An antibody facing this site on YfcL, a protein from Pseudidiomarina, had two kinds of chemistry to satisfy at once. The largely helical surface carried aromatic and aliphatic side chains, which favor burial, close to acidic ones, which are costly to take out of water without a polar partner.

The target sequence: MQELEQVFDQAVVDGDDDELFASGYLRGHFDLVVAQLELQDQRAAAAVLPAVQASLDANKHELAPADQQHIADLMAKLARV

The starting antibody Fv: VH: QVQLQESGPGLVKPSETLSLTCTVSGFSMVNSEWHWVRQAPGKGLEWLGVIWYGGLTFYNTPFTSRLTISVDTSKNQFSLKLSSVTAADTAVYYCARQVMRSSFHWGQGTLVTVSS VL: EIVLTQSPDFQSVTPKEKVTITCRASQSVRNYLHWYQQKPDQSPKLLIKHASTLASGIPSRFSGSGSGTDFTLTINSLEAEDAATYYCQQSKSPRATFGQGTKLEIK

All structures and binding effects described here were computed, and however reasonable they look, none was measured. Numbering runs sequentially along each chain and follows no antibody scheme. Binder residues are marked VH or VL, and unmarked residues belong to the target. Each variant was made from, and compared with, the best design so far, called the reference.

## VL P94A

VL P94A left predicted binding about the same. The proline, in CDR-L3, had rested against target F21, whereas the smaller alanine only grazed L20 and F21. That bit of packing appeared dispensable, and the starting design remained the reference.

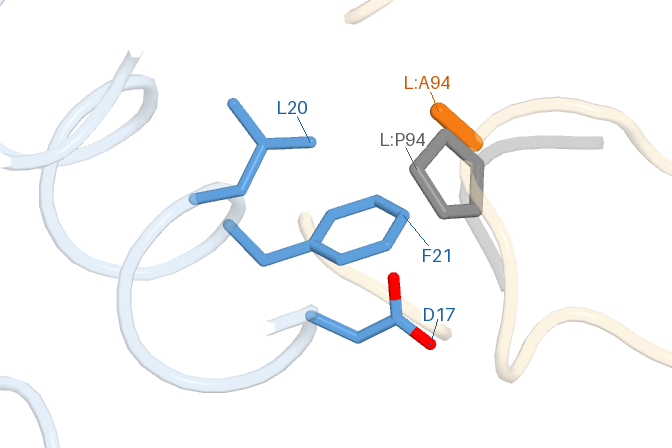
VL P94A beside target D17, L20 and F21, with the old side chain in gray, the new one in orange and target residues in blue. Only one of the repeated predictions is pictured each time, with dashes for its possible hydrogen bonds; some don't hold up in repeat predictions, and the text doesn't count them.

## VH M100L

VH M100L was predicted to weaken binding and was not kept. The methionine, in CDR-H3, had lain among target F21, Y25, L63, D67 and I71. Leucine could not be placed reliably, so its contacts were unknown. Since both residues are hydrophobic, the result suggested that the slender, flexible shape of methionine mattered too.

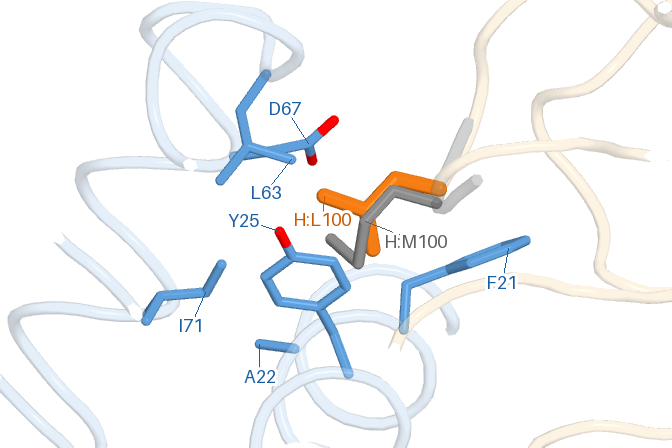
VH M100L with target F21, A22, Y25, L63, D67 and I71.

## VL K92R and VL P94L

Together, VL K92R and VL P94L made little difference to predicted binding, and neither was retained. In CDR-L3, arginine lost the lysine's salt bridge to target D17, while leucine reached L20 as well as F21. Other contacts shifted in both directions: VH V30, VH N31 and VH E33 gained packing, but VH W52 and VH F58 left L20, and VH V99 left Y25. Gains and losses may have cancelled.

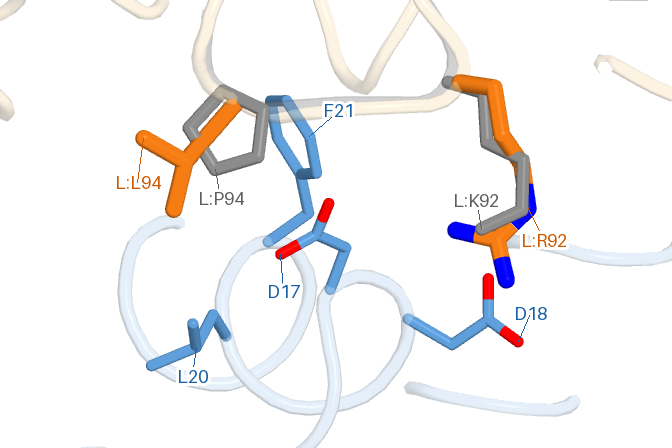
VL K92R and VL P94L near target D17, D18, L20 and F21.

## VH V99I

The VH V99I variant was neither a better nor a poorer predicted binder, so the reference stood. Isoleucine met target Y25 and E62 just as valine had. This CDR-H3 position seemed to have room for an extra carbon but gained no new partner from it.

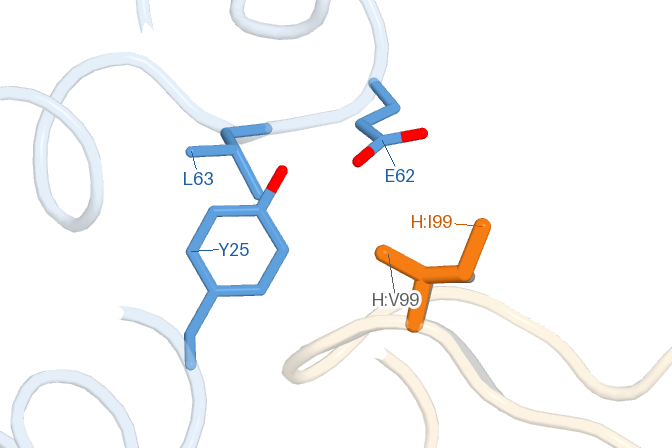
VH V99I alongside target Y25, E62 and L63.

## VL P94V

VL P94V was predicted to strengthen binding, and this variant became the reference. Valine kept the proline's contact with target F21 and extended it to L20. A compact, branched side chain may have fitted this hydrophobic pair well. Leucine had reached both residues without a net benefit, although its accompanying mutation clouded that comparison.

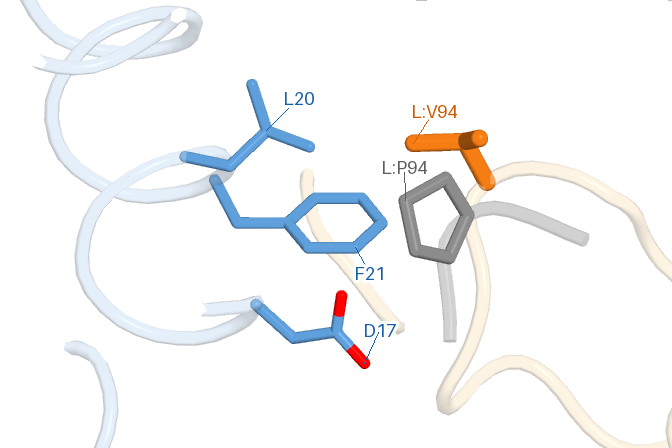
VL P94V with target D17, L20 and F21.

## VL R30T

VL R30T gave a poorer predicted binder and was dropped. The arginine in CDR-L1 had formed a salt bridge with target D18, whereas the short, neutral threonine made no lasting contact. VL K92 switched its own salt bridge from D17 to D18, which suggested that one lysine could not serve both aspartates.

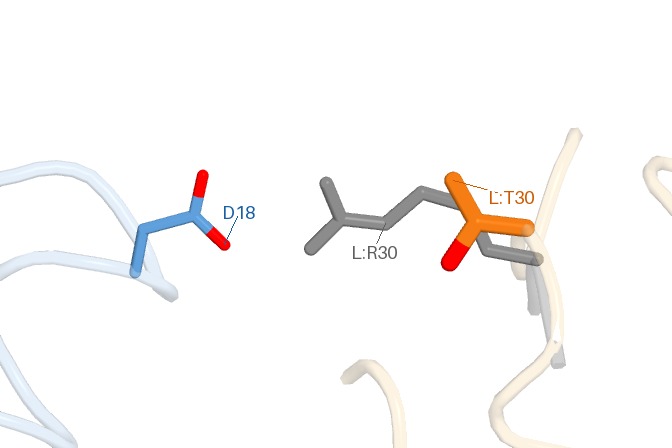
VL R30T next to target D18.

## VH V99W

VH V99W was predicted to weaken binding greatly, leaving the reference unchanged. Valine had sat against target Y25 and E62, and no dependable placement emerged for tryptophan. Given that isoleucine had been tolerated, the likely difficulty was the bulk of the indole ring, though no specific clash could be identified.

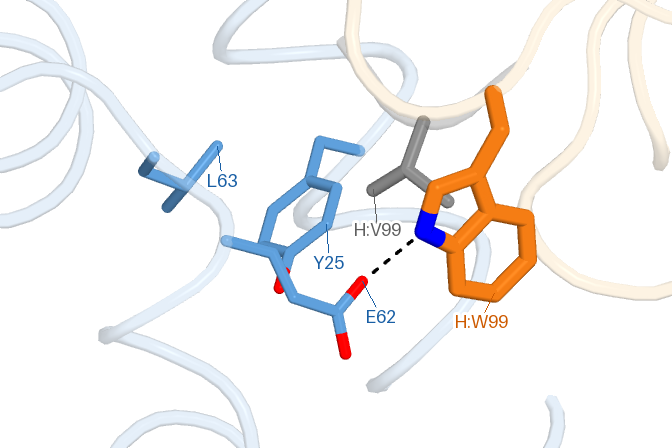
VH V99W with target Y25, E62 and L63.

## VH W52F

With VH W52F, the design was a poorer predicted binder, and tryptophan stayed. Its large ring system in CDR-H2 had spanned target L20, F21 and G24, while phenylalanine reached only F21. Among other shifts, D17 lost its salt bridge to VL K92 and took a hydrogen bond from VL S93. Reduced coverage of the target helix was a plausible cause of the decline.

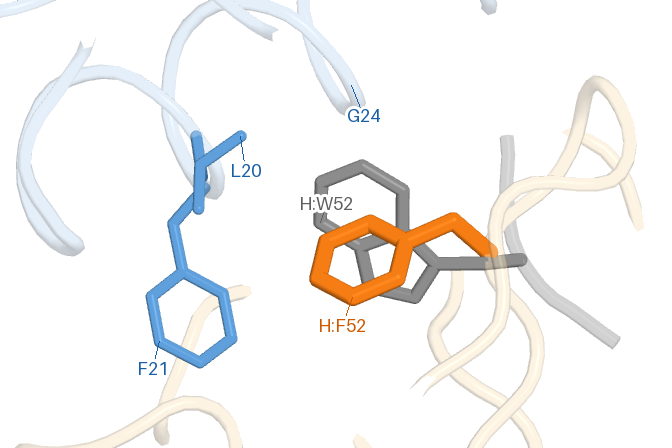
VH W52F beside target L20, F21 and G24.

## VH E33V

Predicted binding was essentially unchanged by VH E33V, which was not carried forward. The CDR-H1 glutamate had only brushed target F21, and valine found no consistent partner. VH W52 traded its contact with G24 for a hydrogen bond to the L20 backbone, and VH M100 picked up A22. The glutamate's charge seemed to contribute little in this background.

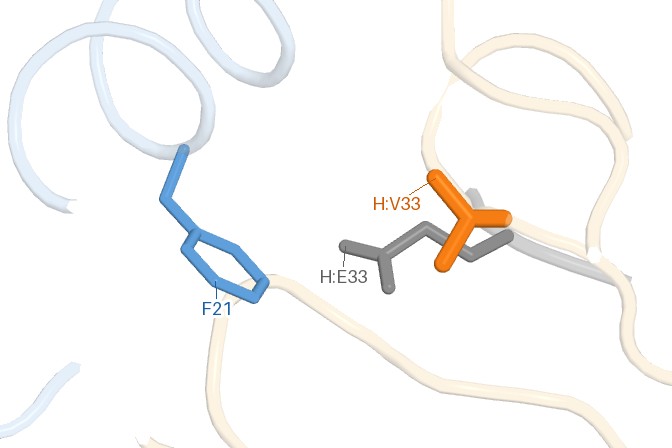
VH E33V near target F21.

## VL R30N

VL R30N was predicted to weaken binding, so arginine was retained. Asparagine did not engage the target, the salt bridge to D18 disappeared, and VH M100 lost touch with I71. Threonine and asparagine had now fared alike, implying that polarity could not stand in for arginine's charge and reach.

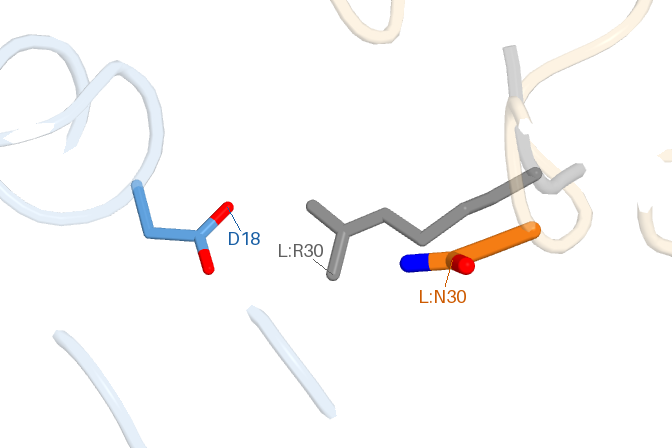
VL R30N with target D18.

## VH R97N

VH R97N produced a poorer predicted binder and was set aside. This arginine, at the base of CDR-H3, had made only glancing contact with target E62, and asparagine made none that persisted. The contacts did not explain the loss. Longer-range attraction to the acidic surface, or support for the loop's shape, may have been involved.

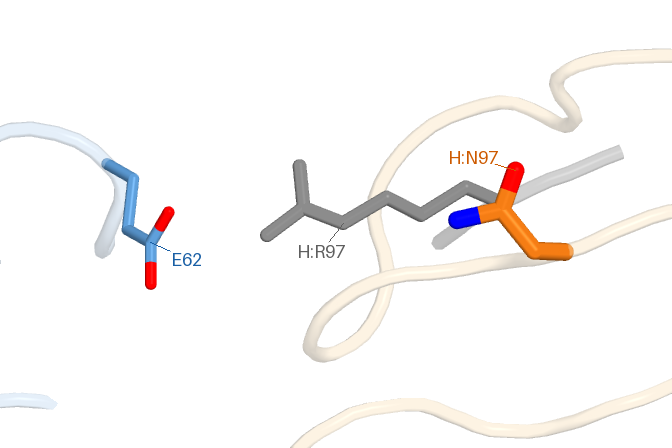
VH R97N beside target E62.

## VH S102R

VH S102R made a better predicted binder, which became the reference with VL V94 still in place. The CDR-H3 serine had scarcely reached target E62. Arginine lay against that residue and donated a hydrogen bond to its backbone, while the backbone of VL V94 gained a hydrogen bond to D17. No salt bridge to E62 appeared, so the benefit may have owed as much to length and hydrogen bonding as to charge.

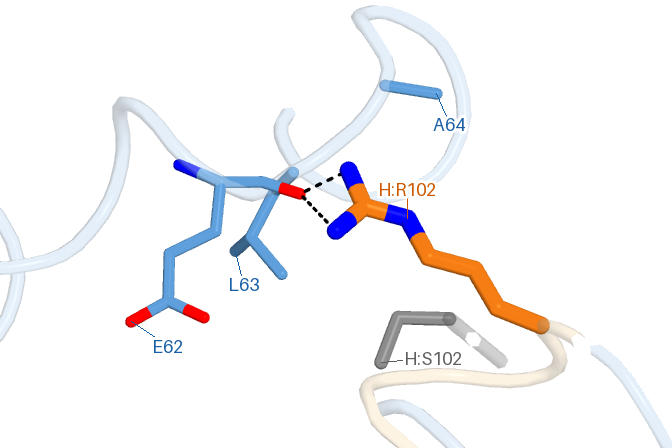
VH S102R with target E62, L63 and A64.

## VH E33Y and VH M100K

Combining VH E33Y with VH M100K was predicted to weaken binding sharply, and both were discarded. In the reference, the glutamate leaned on target F21 and the methionine occupied its mostly hydrophobic pocket. Neither replacement could be positioned with confidence. Burying a lysine charge there would probably be expensive, but the bulky tyrosine could also have contributed.

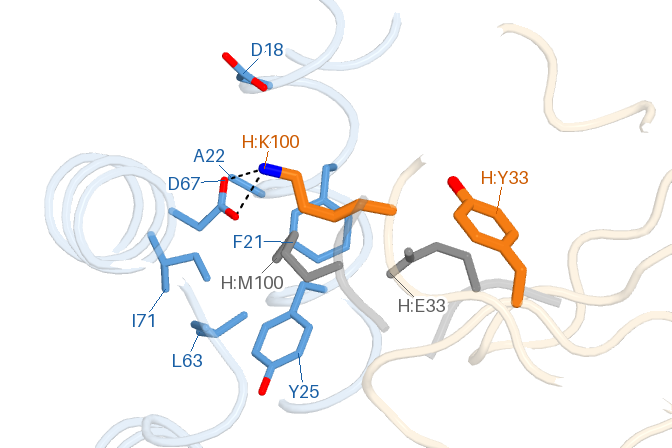
VH E33Y and VH M100K with target D18, F21, A22, Y25, L63, D67 and I71.

## VH L56M and VH F58E

The variant carrying VH L56M and VH F58E was a poorer predicted binder and went no further. In CDR-H2, methionine kept the contact with target V12 and added S23, G24 and R27, while glutamate replaced an aromatic ring against L20. VH R97 gained a salt bridge to E62, but VH N31 lost its hydrogen bonds to Y25, H29 and N59. Those losses, or the cost of setting a carboxylate against leucine, may have outweighed the new contacts. Neither mutation was tested alone.

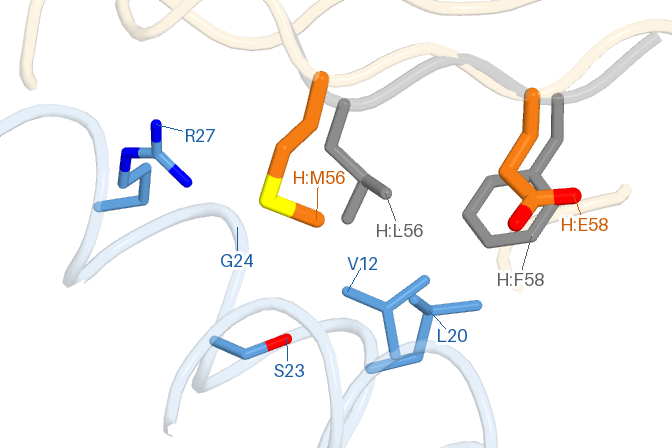
VH L56M and VH F58E near target V12, L20, S23, G24 and R27.

## VH M100A and VL V94L

VH M100A with VL V94L yielded a far poorer predicted binder, and the reference held. Alanine touched only target E62, giving up all of the methionine's partners. Leucine kept F21 but lost L20 and the backbone hydrogen bond to D17. VH V30 and VH N31 also lost contacts, and new polar links from VH R101 and VL Y32 to D67 did not compensate. An emptied pocket would fit the earlier results at VH M100, although the two mutations could not be separated.

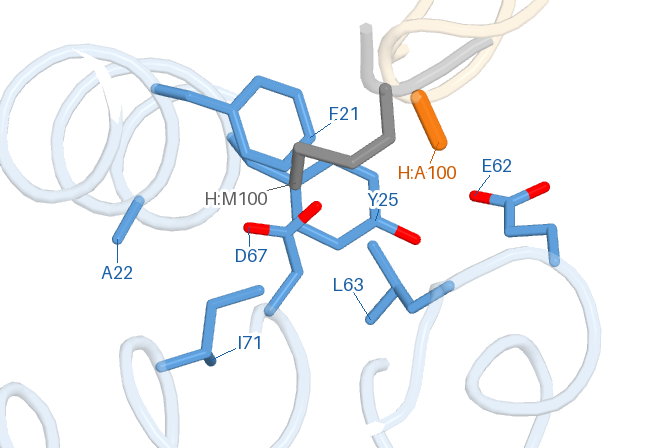
VH M100A with target F21, A22, Y25, E62, L63, D67 and I71.

## VH T57S and VL V94P

VH T57S and VL V94P together were predicted to strengthen binding, and both entered the reference. Neither threonine nor serine at this CDR-H2 position held a contact with the target. The restored proline lacked valine's backbone hydrogen bond to D17, yet now met both L20 and F21. VH W52 gained packing against L20, and VH R101 moved its packing from D18 to D17. These shifts did not clearly explain the improvement, and neither mutation could be credited alone, particularly as valine had outperformed proline in an earlier background.

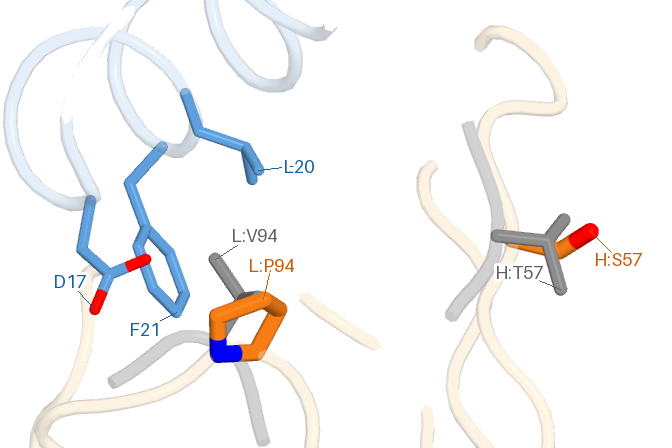
VH T57S and VL V94P with target D17, L20 and F21.

## VH N31I

VH N31I was predicted to weaken binding severely and was not adopted. The CDR-H1 asparagine had formed hydrogen bonds with target Y25, H29 and N59. Isoleucine still touched Y25 and H29, but its side chain could neither donate nor accept such bonds. VH V30 and VH Y53 also lost packing, while VH R101 and VL Y32 gained polar contacts with D67. The amide appeared both to satisfy the target's polar groups and to help seat the surrounding residues.

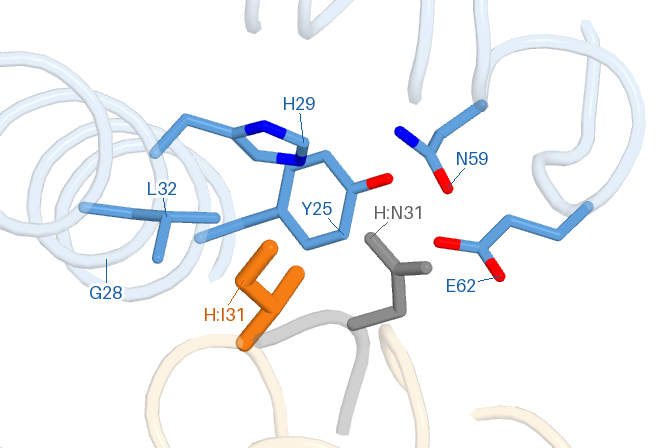
VH N31I among target Y25, G28, H29, L32, N59 and E62.

## The resulting design

The best design overall was the variant that introduced VH T57S and VL V94P: VH: QVQLQESGPGLVKPSETLSLTCTVSGFSMVNSEWHWVRQAPGKGLEWLGVIWYGGLSFYNTPFTSRLTISVDTSKNQFSLKLSSVTAADTAVYYCARQVMRRSFHWGQGTLVTVSS VL: EIVLTQSPDFQSVTPKEKVTITCRASQSVRNYLHWYQQKPDQSPKLLIKHASTLASGIPSRFSGSGSGTDFTLTINSLEAEDAATYYCQQSKSPRATFGQGTKLEIK

Because VL P94 had been restored, it differed from the start only by VH T57S and VH S102R. It was a far better predicted binder than the starting design, although its interface was modelled with only moderate confidence.

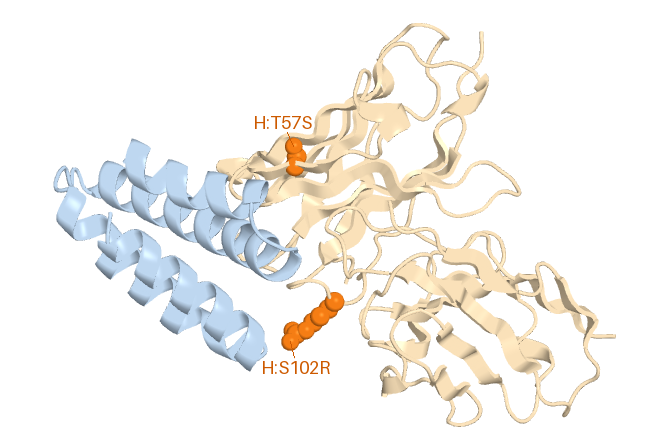
The whole final complex, with the target in pale blue, the binder in pale orange and the side chains that differ from the start as orange spheres.

## What the predictions favored

The predictions favored well-fitted hydrophobic cover over target L20, F21 and Y25. VH M100 reached in among F21, Y25, L63 and D67, and every variant that replaced it fared worse, though only leucine was tested alone. VH W52 covered L20, F21 and G24 better than a smaller ring did, flanked by VH L56 on V12 and VH F58 on L20. Proline and valine each served at VL position 94, with no preference established across backgrounds.

Around that patch, the favored side chains were polar or basic. VH N31 supplied an amide for Y25, H29 and N59. VL R30 and VH R101 paired with D18, VL K92 paired with D17, and VH R102 reached the backbone of E62. VH R97 was worth retaining despite its minimal contact, and VH S57 belonged to the best design without a demonstrated role of its own.

VH E33 tolerated valine and VH V99 tolerated isoleucine, neither with any gain. The predictions argued against tryptophan in place of VH V99, a hydrophobic substitute for VH N31, and short neutral replacements for VL R30 or VH R97. On the less certain evidence of paired mutations, they also disfavored putting a charge where VH M100 or VH F58 met the target's hydrophobic surface.